# Editing a minibinder against a Mucoromycota phosphatidylethanolamine-binding protein

The target is a phosphatidylethanolamine-binding protein from Mucoromycota.

Target sequence: MPLVTSDQAIESALRSDGIIPDIIDSIHQTTLLDVSFGDGKDVTLGNTLAVSETQHTPRVTFMSENPSDKYTLIMTDPDAPSRNEPRMREYRHWIVTNLSGSSPTEFAPSNLSQGTELTSYMGPAPPRGTGPHRYVFLLYKQSHGTNVDTLQQSLSSDRPGFRAKQFSSHGQLELVGANYFFAENK

Starting binder: MSKKEIKLIMYIIFELYLMYAEALKHNEDPDEEFKELLKDVPEDDKELYKKLYKKIKEMFEKRRKRRRR

Here is the predicted structure of the unmutated complex.
Amino acid sequence: MPLVTSDQAIESALRSDGIIPDIIDSIHQTTLLDVSFGDGKDVTLGNTLAVSETQHTPRVTFMSENPSDKYTLIMTDPDAPSRNEPRMREYRHWIVTNLSGSSPTEFAPSNLSQGTELTSYMGPAPPRGTGPHRYVFLLYKQSHGTNVDTLQQSLSSDRPGFRAKQFSSHGQLELVGANYFFAENK
Amino acid sequence: MSKKEIKLIMYIIFELYLMYAEALKHNEDPDEEFKELLKDVPEDDKELYKKLYKKIKEMFEKRRKRRRR
């Protein structure tokens, strides 16, 4: 008998590292969000990865109960320029919409090239001497009312000052998964 | 496969993934953690758990291969 459900374990980690409430208010996670940079460099709920290991687009895997559902993936850093003085919170690093999940029997990576990239991947670039930054992946299920053009129009031309909570609310996006790692430029 | 079966498989994969990742984070043997988890699984479900664990293990082991230099 498991002592803690998977969604409780995720929520506990997010609260422990302040992602709740710094980025999101709550989560009812219903799917795995697996993120891997390859060569054993996996995102595992608050581990540390090197800046150099994370400069390329990761492989992303998540399961979808209904194969017709579409998903939005966001990568965001709430700690720009530092966690102590996050004047640029949040810095958006990646936004891809219209992603499909894997069937549970295949457990295959999402085909990122079939998605619509609203913000191209930018790897972690924490300023030297600013301490660890949280690099947070958020997975949202899109609703029937989600309009990608409207979402694109809501984004500023620059990456700072992003608010994942406001963006997702505007797009009628349902938060279903999260994962994160720390990276630092000493 | 029914919707109920799909949901069950997704929950088991999610649970096994988290267990495996946590074991690696703490330098523990995921196989030993799985053995302990399996003790609490109903007998009728144990073969499904073993099958799904094999998939999770293969995924993590594939990622841990070193590049040839």

Every structure and binding outcome here is computed, and none is measured.

## Along the binder's first helix

Problem: Is the Lys3Arg mutant worth pursuing for binding?

Solution: Not for binding, which is predicted to stay about the same. Lysine and arginine both carry a positive charge, and both only graze target Glu65. The starting binder remains the parent sequence.

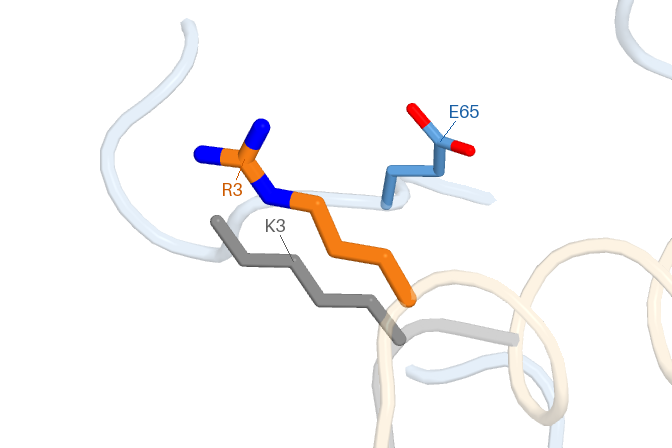
Lys3Arg beside target Glu65, with the old side chain gray, the new one orange and target residues blue. Only one of the repeated predictions is pictured each time, with dashes for its possible hydrogen bonds; the text counts only contacts that most of the models share.

Problem: Could Ile13Ala cost the binder some of its grip on the target?

Solution: No, the predicted grip tightens. Isoleucine lies against target Met63, Pro104 and Phe107, while alanine gives up Pro104. Elsewhere, binder Ile9, Met59 and Arg64 reach target Thr105, Asp34 and Gly40, respectively, so the smaller side chain may let the helices settle closer. This mutant becomes the parent sequence.

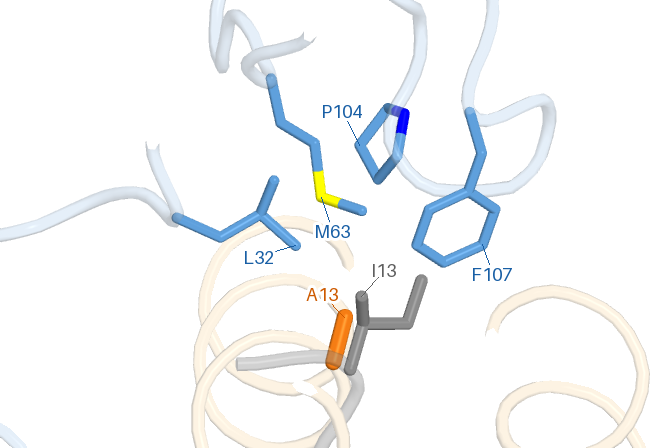
Ile13Ala with target Leu32, Met63, Pro104 and Phe107.

Problem: Could Tyr17Phe/Leu18Met/Lys65Val give the binder a tighter hold?

Solution: No, a looser hold is predicted, and the edits are dropped. Phenylalanine still meets target Leu32 and Asp34 but lacks the hydroxyl that hydrogen-bonds to Asp34. Methionine keeps leucine's contacts with target Ser6 and Ile10, and binder position 65 stays out of steady contact. The lost bond is a plausible cause, uncompensated by new ones from binder Glu15 to target Ser6.

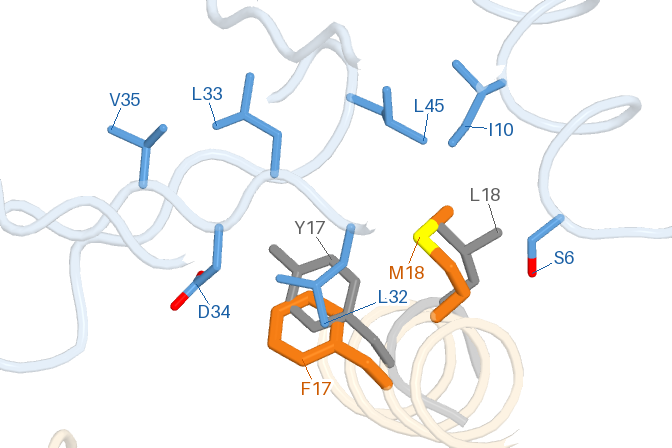
Tyr17Phe and Leu18Met with target Ser6, Ile10, Leu32 and Asp34.

Problem: Is Tyr17His/Ala21Met/Glu22Tyr expected to keep, gain or lose binding?

Solution: It is expected to gain a great deal. Histidine preserves the hydrogen bond to target Asp34 and the contact with Leu32, using a smaller ring. Methionine extends alanine's contact with target Thr44 to Leu45, probably burying more nonpolar surface. Tyrosine brushes target Ala9, where glutamate had no steady partner. The credit cannot be divided, and all three enter the parent sequence.

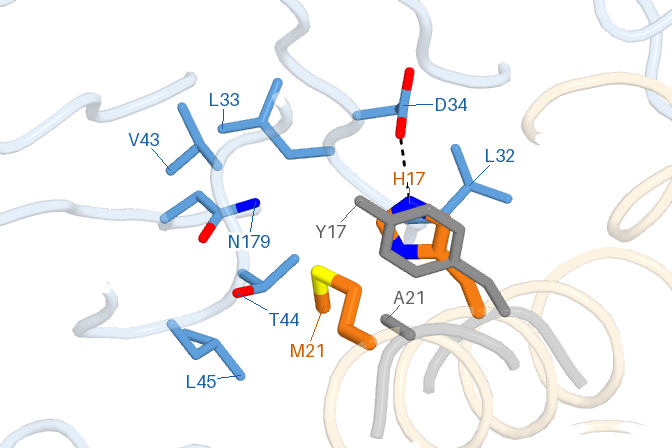
Tyr17His and Ala21Met with target Leu32, Asp34, Thr44 and Leu45.

## The binder's periphery

Problem: Is the Lys3Glu mutant worth pursuing for binding?

Solution: Not for binding, as the prediction hardly moves. The edit replaces a glancing contact with a negative charge near the equally negative target Glu65. Tolerating either charge suggests that this position is largely exposed to water. The parent sequence stands.

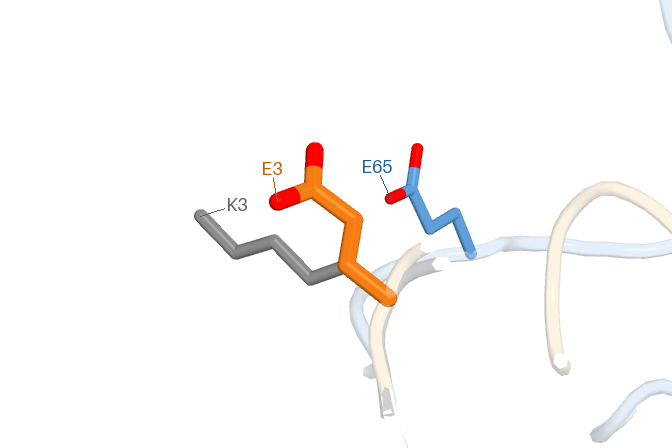
Lys3Glu beside target Glu65.

Problem: Could Leu37Met cost the binder some of its grip?

Solution: No, the modelled grip stays much as before. This exchange of similar nonpolar residues lies in the second helix, and neither makes steady contact with the target. Lysine-free or not, the position has little to offer the interface directly, and the edit is set aside.

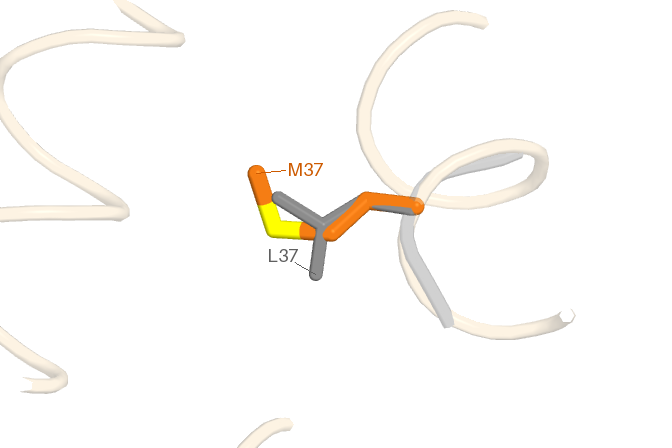
Leu37Met, with no target residue close enough to draw.

Problem: Could Ile6His/Lys7Tyr/Glu15Trp give the binder a tighter hold?

Solution: No, the predicted hold is far looser. In the parent sequence, which is retained, Ile6 and Lys7 rest against target Glu65 and Glu15 skims target Ser6. The mutant cannot be placed reliably, so its contacts are unknown. Three new rings may be too bulky for these edges.

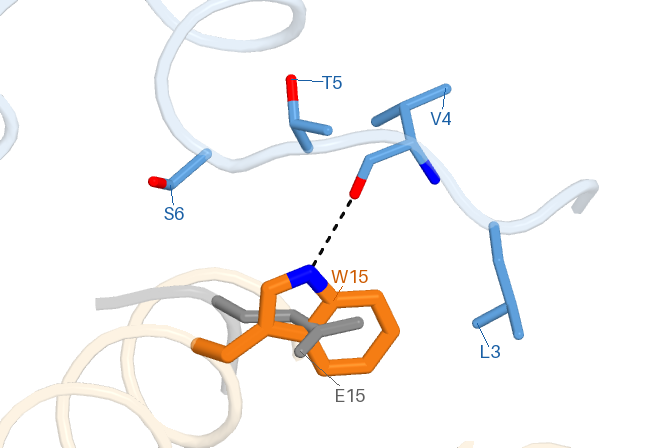
Glu15Trp with target Leu3, Val4, Thr5 and Ser6.

## Around the target's Asp34, Thr44 and Glu65

Problem: Is Met59Gln expected to keep, gain or lose binding?

Solution: It is expected to lose heavily, and is discarded. Methionine, in the third helix, leans on target Asp34, whereas glutamine meets Phe107 instead. The side chains are similar in size, so the likely cost is putting an amide that needs hydrogen-bond partners into a sheltered spot.

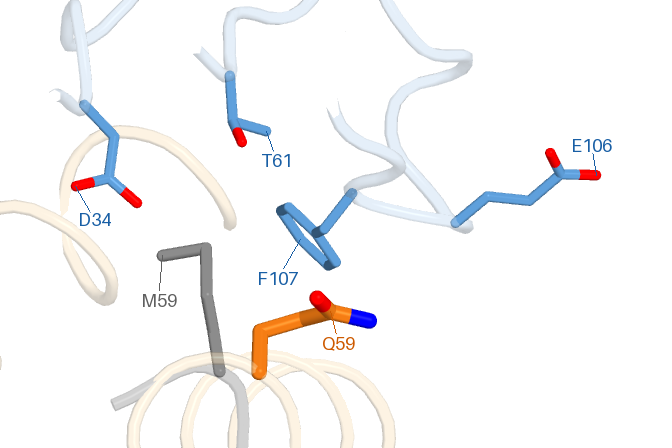
Met59Gln with target Asp34, Thr61 and Phe107.

Problem: Is the Met21Lys mutant worth pursuing for binding?

Solution: No, it is predicted to bind far worse. Methionine covers target Thr44 and Leu45, and with lysine the complex has no dependable arrangement. Since alanine also fits here, the trouble is probably burying a charge. The parent sequence keeps Met21.

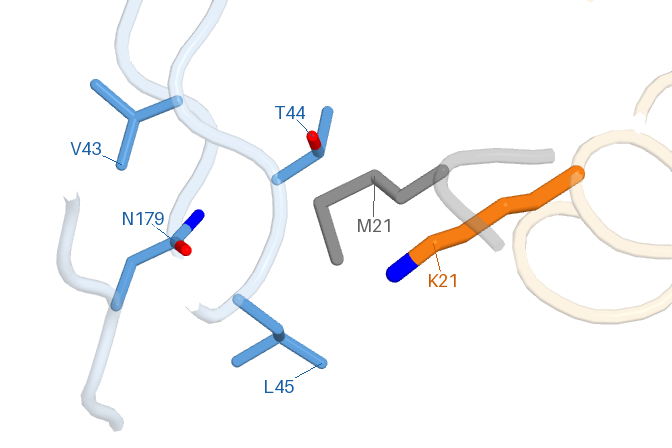
Met21Lys with target Val43, Thr44, Leu45 and Asn179.

Problem: Could Lys7Asn/Met10Leu/Arg67Gln cost the binder some of its grip?

Solution: Yes, the predicted grip loosens greatly. Asparagine only just reaches target Glu65, which lysine lay against. Leucine keeps methionine's contacts with target Met63, Glu65 and Pro104 but loses Ser64. In the binder's tail, glutamine retains target Asp39 and adds Gly38, though without arginine's complementary charge. Shorter reach along the target's Met63–Glu65 loop may matter, but no edit is isolated. None is kept.

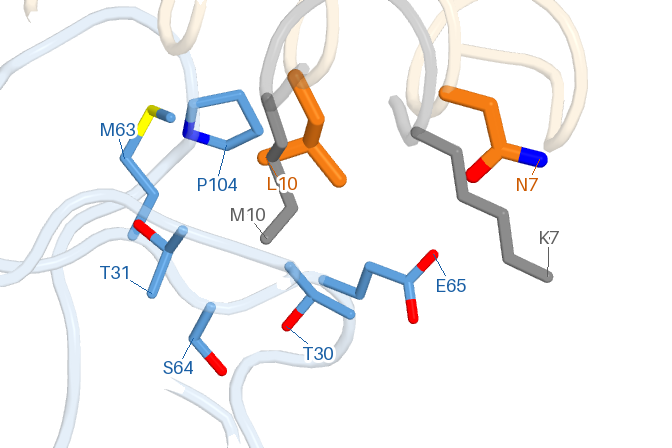
Met10Leu and Lys7Asn with target Met63, Ser64, Glu65 and Pro104.

## Near the target's Ser6 and Leu32

Problem: Could Lys3Val/Tyr11Phe/Glu15Asp give the binder a tighter hold?

Solution: No, the computed hold is much looser, so the parent sequence stays. Valine grazes target Glu65 as lysine did. Phenylalanine loses tyrosine's contact with target Ser6, while aspartate turns glutamate's faint touch on Ser6 into a hydrogen bond. These modest shifts do not explain so large a loss.

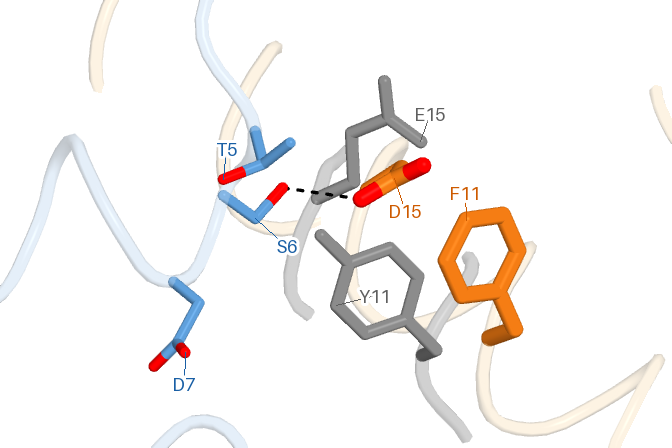
Tyr11Phe and Glu15Asp with target Thr5, Ser6 and Asp7.

Problem: Is Met21Trp/Lys55Ile/Phe60Lys expected to keep, gain or lose binding?

Solution: A large loss is expected, with no trustworthy placement of the binder. In the parent sequence, Met21 covers target Thr44 and Leu45, Lys55 touches target Phe107 and hydrogen-bonds to the Thr105 backbone, and Phe60 meets target Asp42. Tryptophan may be too large, isoleucine cannot make that bond, and lysine removes an aromatic surface. Any could contribute, and all are dropped.

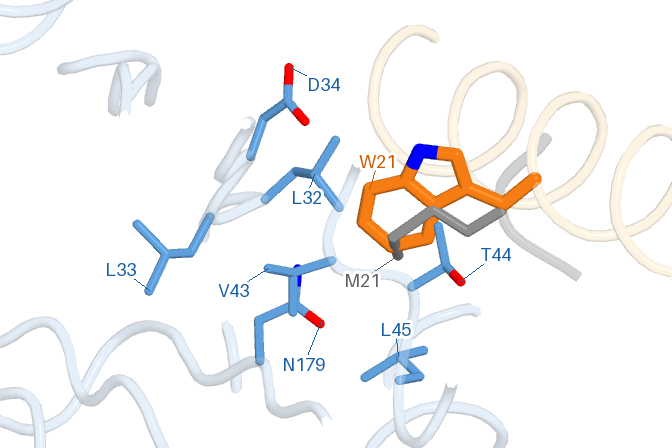
Met21Trp with target Leu32, Asp34, Thr44 and Leu45.

Problem: Is the Phe14Leu/Met19Val/Leu37Met mutant worth pursuing for binding?

Solution: Yes, it is predicted to bind better, and it becomes the parent sequence. Leucine keeps phenylalanine's contacts with target Ser6, Gln29, Thr31 and Leu32, giving up Ile10. Valine lightly touches target Met1, where methionine had no steady contact. Binder Arg63 also gains backbone hydrogen bonds to target Asp39 and Gly40. Leu37Met again sits away from the target and changed little alone, so the gain probably involves the other edits, perhaps through an easier fit for leucine.

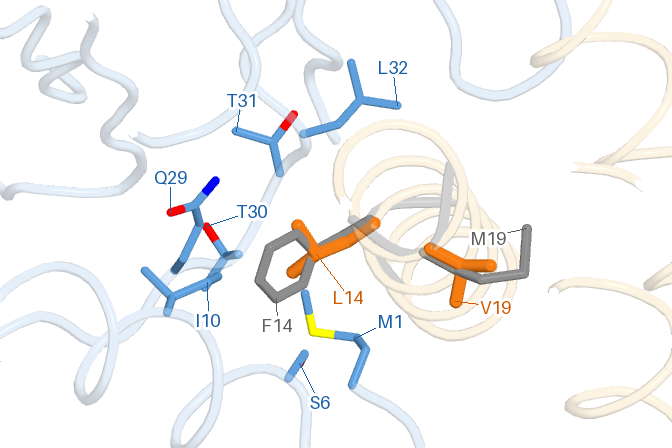
Phe14Leu and Met19Val with target Met1, Ser6, Gln29, Thr31 and Leu32.

Problem: Could Ala13Glu/Leu18Arg/Leu52Phe cost the binder some of its grip?

Solution: Yes, the predicted grip loosens sharply, and the mutant's position on the target is uncertain. In the parent sequence, Ala13 faces target Met63 and Phe107, Leu18 faces target Ser6 and Ile10, and Leu52 also meets Phe107. Two charges on largely nonpolar patches are likely to be costly, and the added ring may crowd Phe107. The edits are rejected.

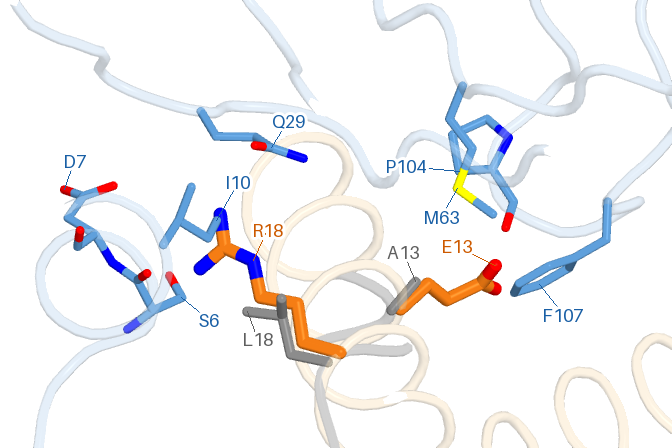
Leu18Arg and Ala13Glu, laid onto the parent sequence's pose, with target Ser6, Ile10, Met63 and Phe107.

## The first and third helices together

Problem: Could Lys7Ile give the binder a tighter hold?

Solution: No, the modelled hold stays similar. Isoleucine rests against target Glu65 as lysine does, suggesting that a positive charge is not required here. The parent sequence is unchanged.

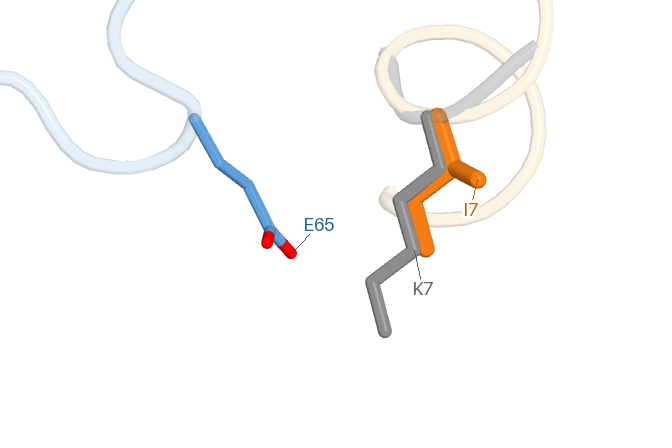
Lys7Ile beside target Glu65.

Problem: Is Leu14Asn/Lys55Ser/Met59Asn expected to keep, gain or lose binding?

Solution: It is expected to lose substantially, and is not carried forward. Asn14 hydrogen-bonds to the backbone of target Leu32 and reaches Met63, but loses leucine's contacts with Ser6, Gln29 and Thr31. Ser55 still meets target Phe107. Asn59 hardly reaches target Asp34 and gives up methionine's contact with Thr61. As Met59Gln also suggests, polar amides seem poor substitutes for this nonpolar packing.

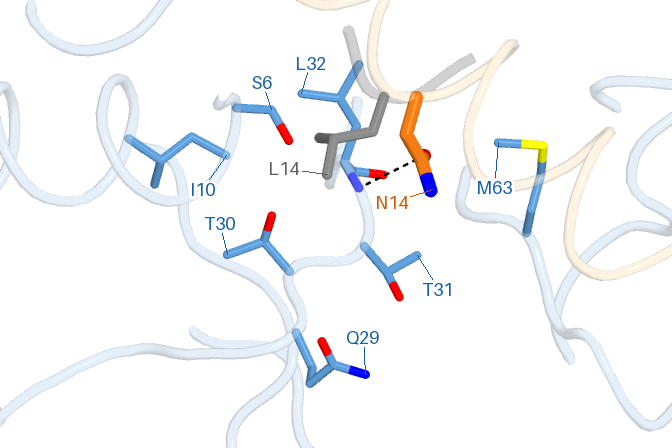
Leu14Asn with target Ser6, Gln29, Thr31, Leu32 and Met63.

Problem: Is the Tyr22Phe/Leu24Ile/Ile56Leu mutant worth pursuing for binding?

Solution: Not for binding, which is predicted to be about equal. The ring at binder position 22 moves from target Met1 to Leu45, while positions 24 and 56 stay against target Thr44 and Phe107, respectively. These conservative edits appear to preserve the overall packing. The parent sequence stays.

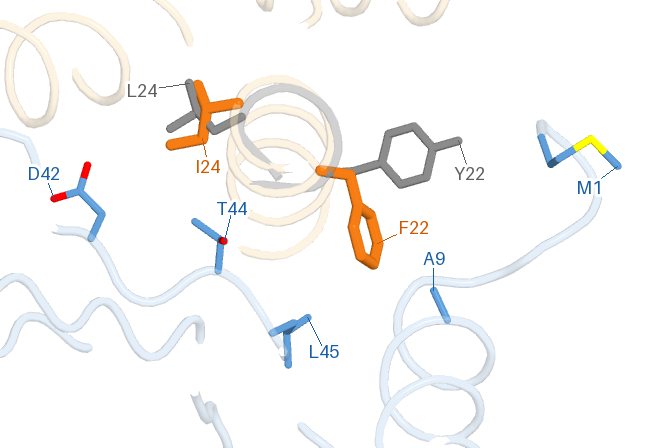
Leu24Ile and Tyr22Phe with target Met1, Thr44 and Leu45.

Problem: Could Lys3Leu/Lys25Gln/Phe60Ile cost the binder some of its grip?

Solution: Yes, the predicted grip is far looser, and no reliable complex emerges. In the parent sequence, Lys25 hydrogen-bonds to the backbone of target Leu45 and touches Gly46, Phe60 meets target Asp42, and Lys3 skims target Glu65. Since position 3 tolerates either charge, suspicion falls more on glutamine's shorter reach or the missing ring. The edits are dropped.

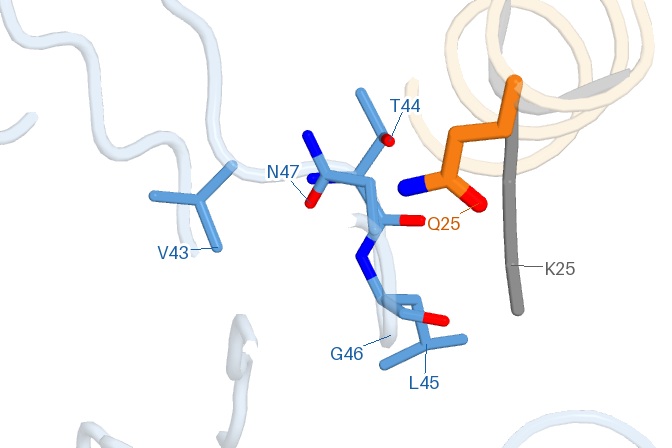
Lys25Gln, laid onto the parent sequence's pose, with target Thr44, Leu45, Gly46 and Asn47.

## What the target wants

The best design carries Ile13Ala/Phe14Leu/Tyr17His/Met19Val/Ala21Met/Glu22Tyr/Leu37Met. It is predicted to bind far better than the starting binder, with a confidently modelled interface.

Final binder: MSKKEIKLIMYIALELHLVYMYALKHNEDPDEEFKEMLKDVPEDDKELYKKLYKKIKEMFEKRRKRRRR

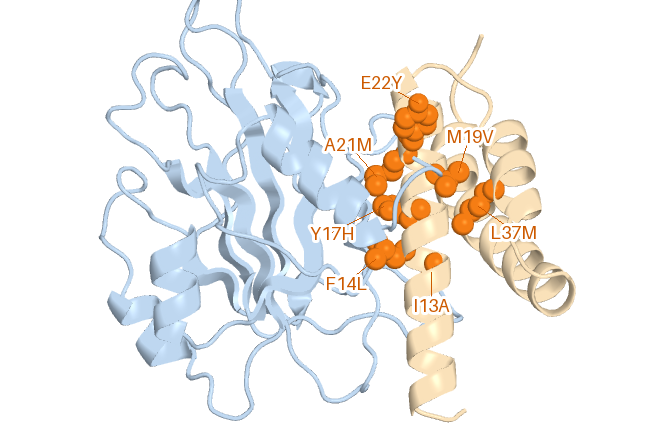
The final complex, with the target pale blue, the binder pale orange and side chains that differ from the start as orange spheres.

The predictions favor a first helix with moderately sized, mostly nonpolar side chains: Met10 along the target's Met63–Glu65 loop, a small Ala13 against target Met63 and Phe107, Leu14 by target Leu32, Leu18 by target Ile10, and Met21 on target Thr44. They also favor a hydrogen-bond donor such as His17 for target Asp34, and keeping Lys25 by the backbone of target Leu45.

In the third helix, the favored design holds target Phe107 with Leu52, Lys55 and Ile56, puts nonpolar Met59 against target Asp34 and Thr61, and keeps Phe60 by target Asp42. Binder Arg63 forms salt bridges with target Asp34 and Asp42, and Arg64 with Asp42, although neither arginine was tested by an edit.

The clearest things to avoid are lysine at binder position 21 and glutamine at 59, each predicted to be very costly alone. Combined edits also caution against charges at 13 and 18, asparagine at 14, tryptophan at 21 and replacing Phe60. Single edits at 3, 7 and 37 leave predicted binding about the same.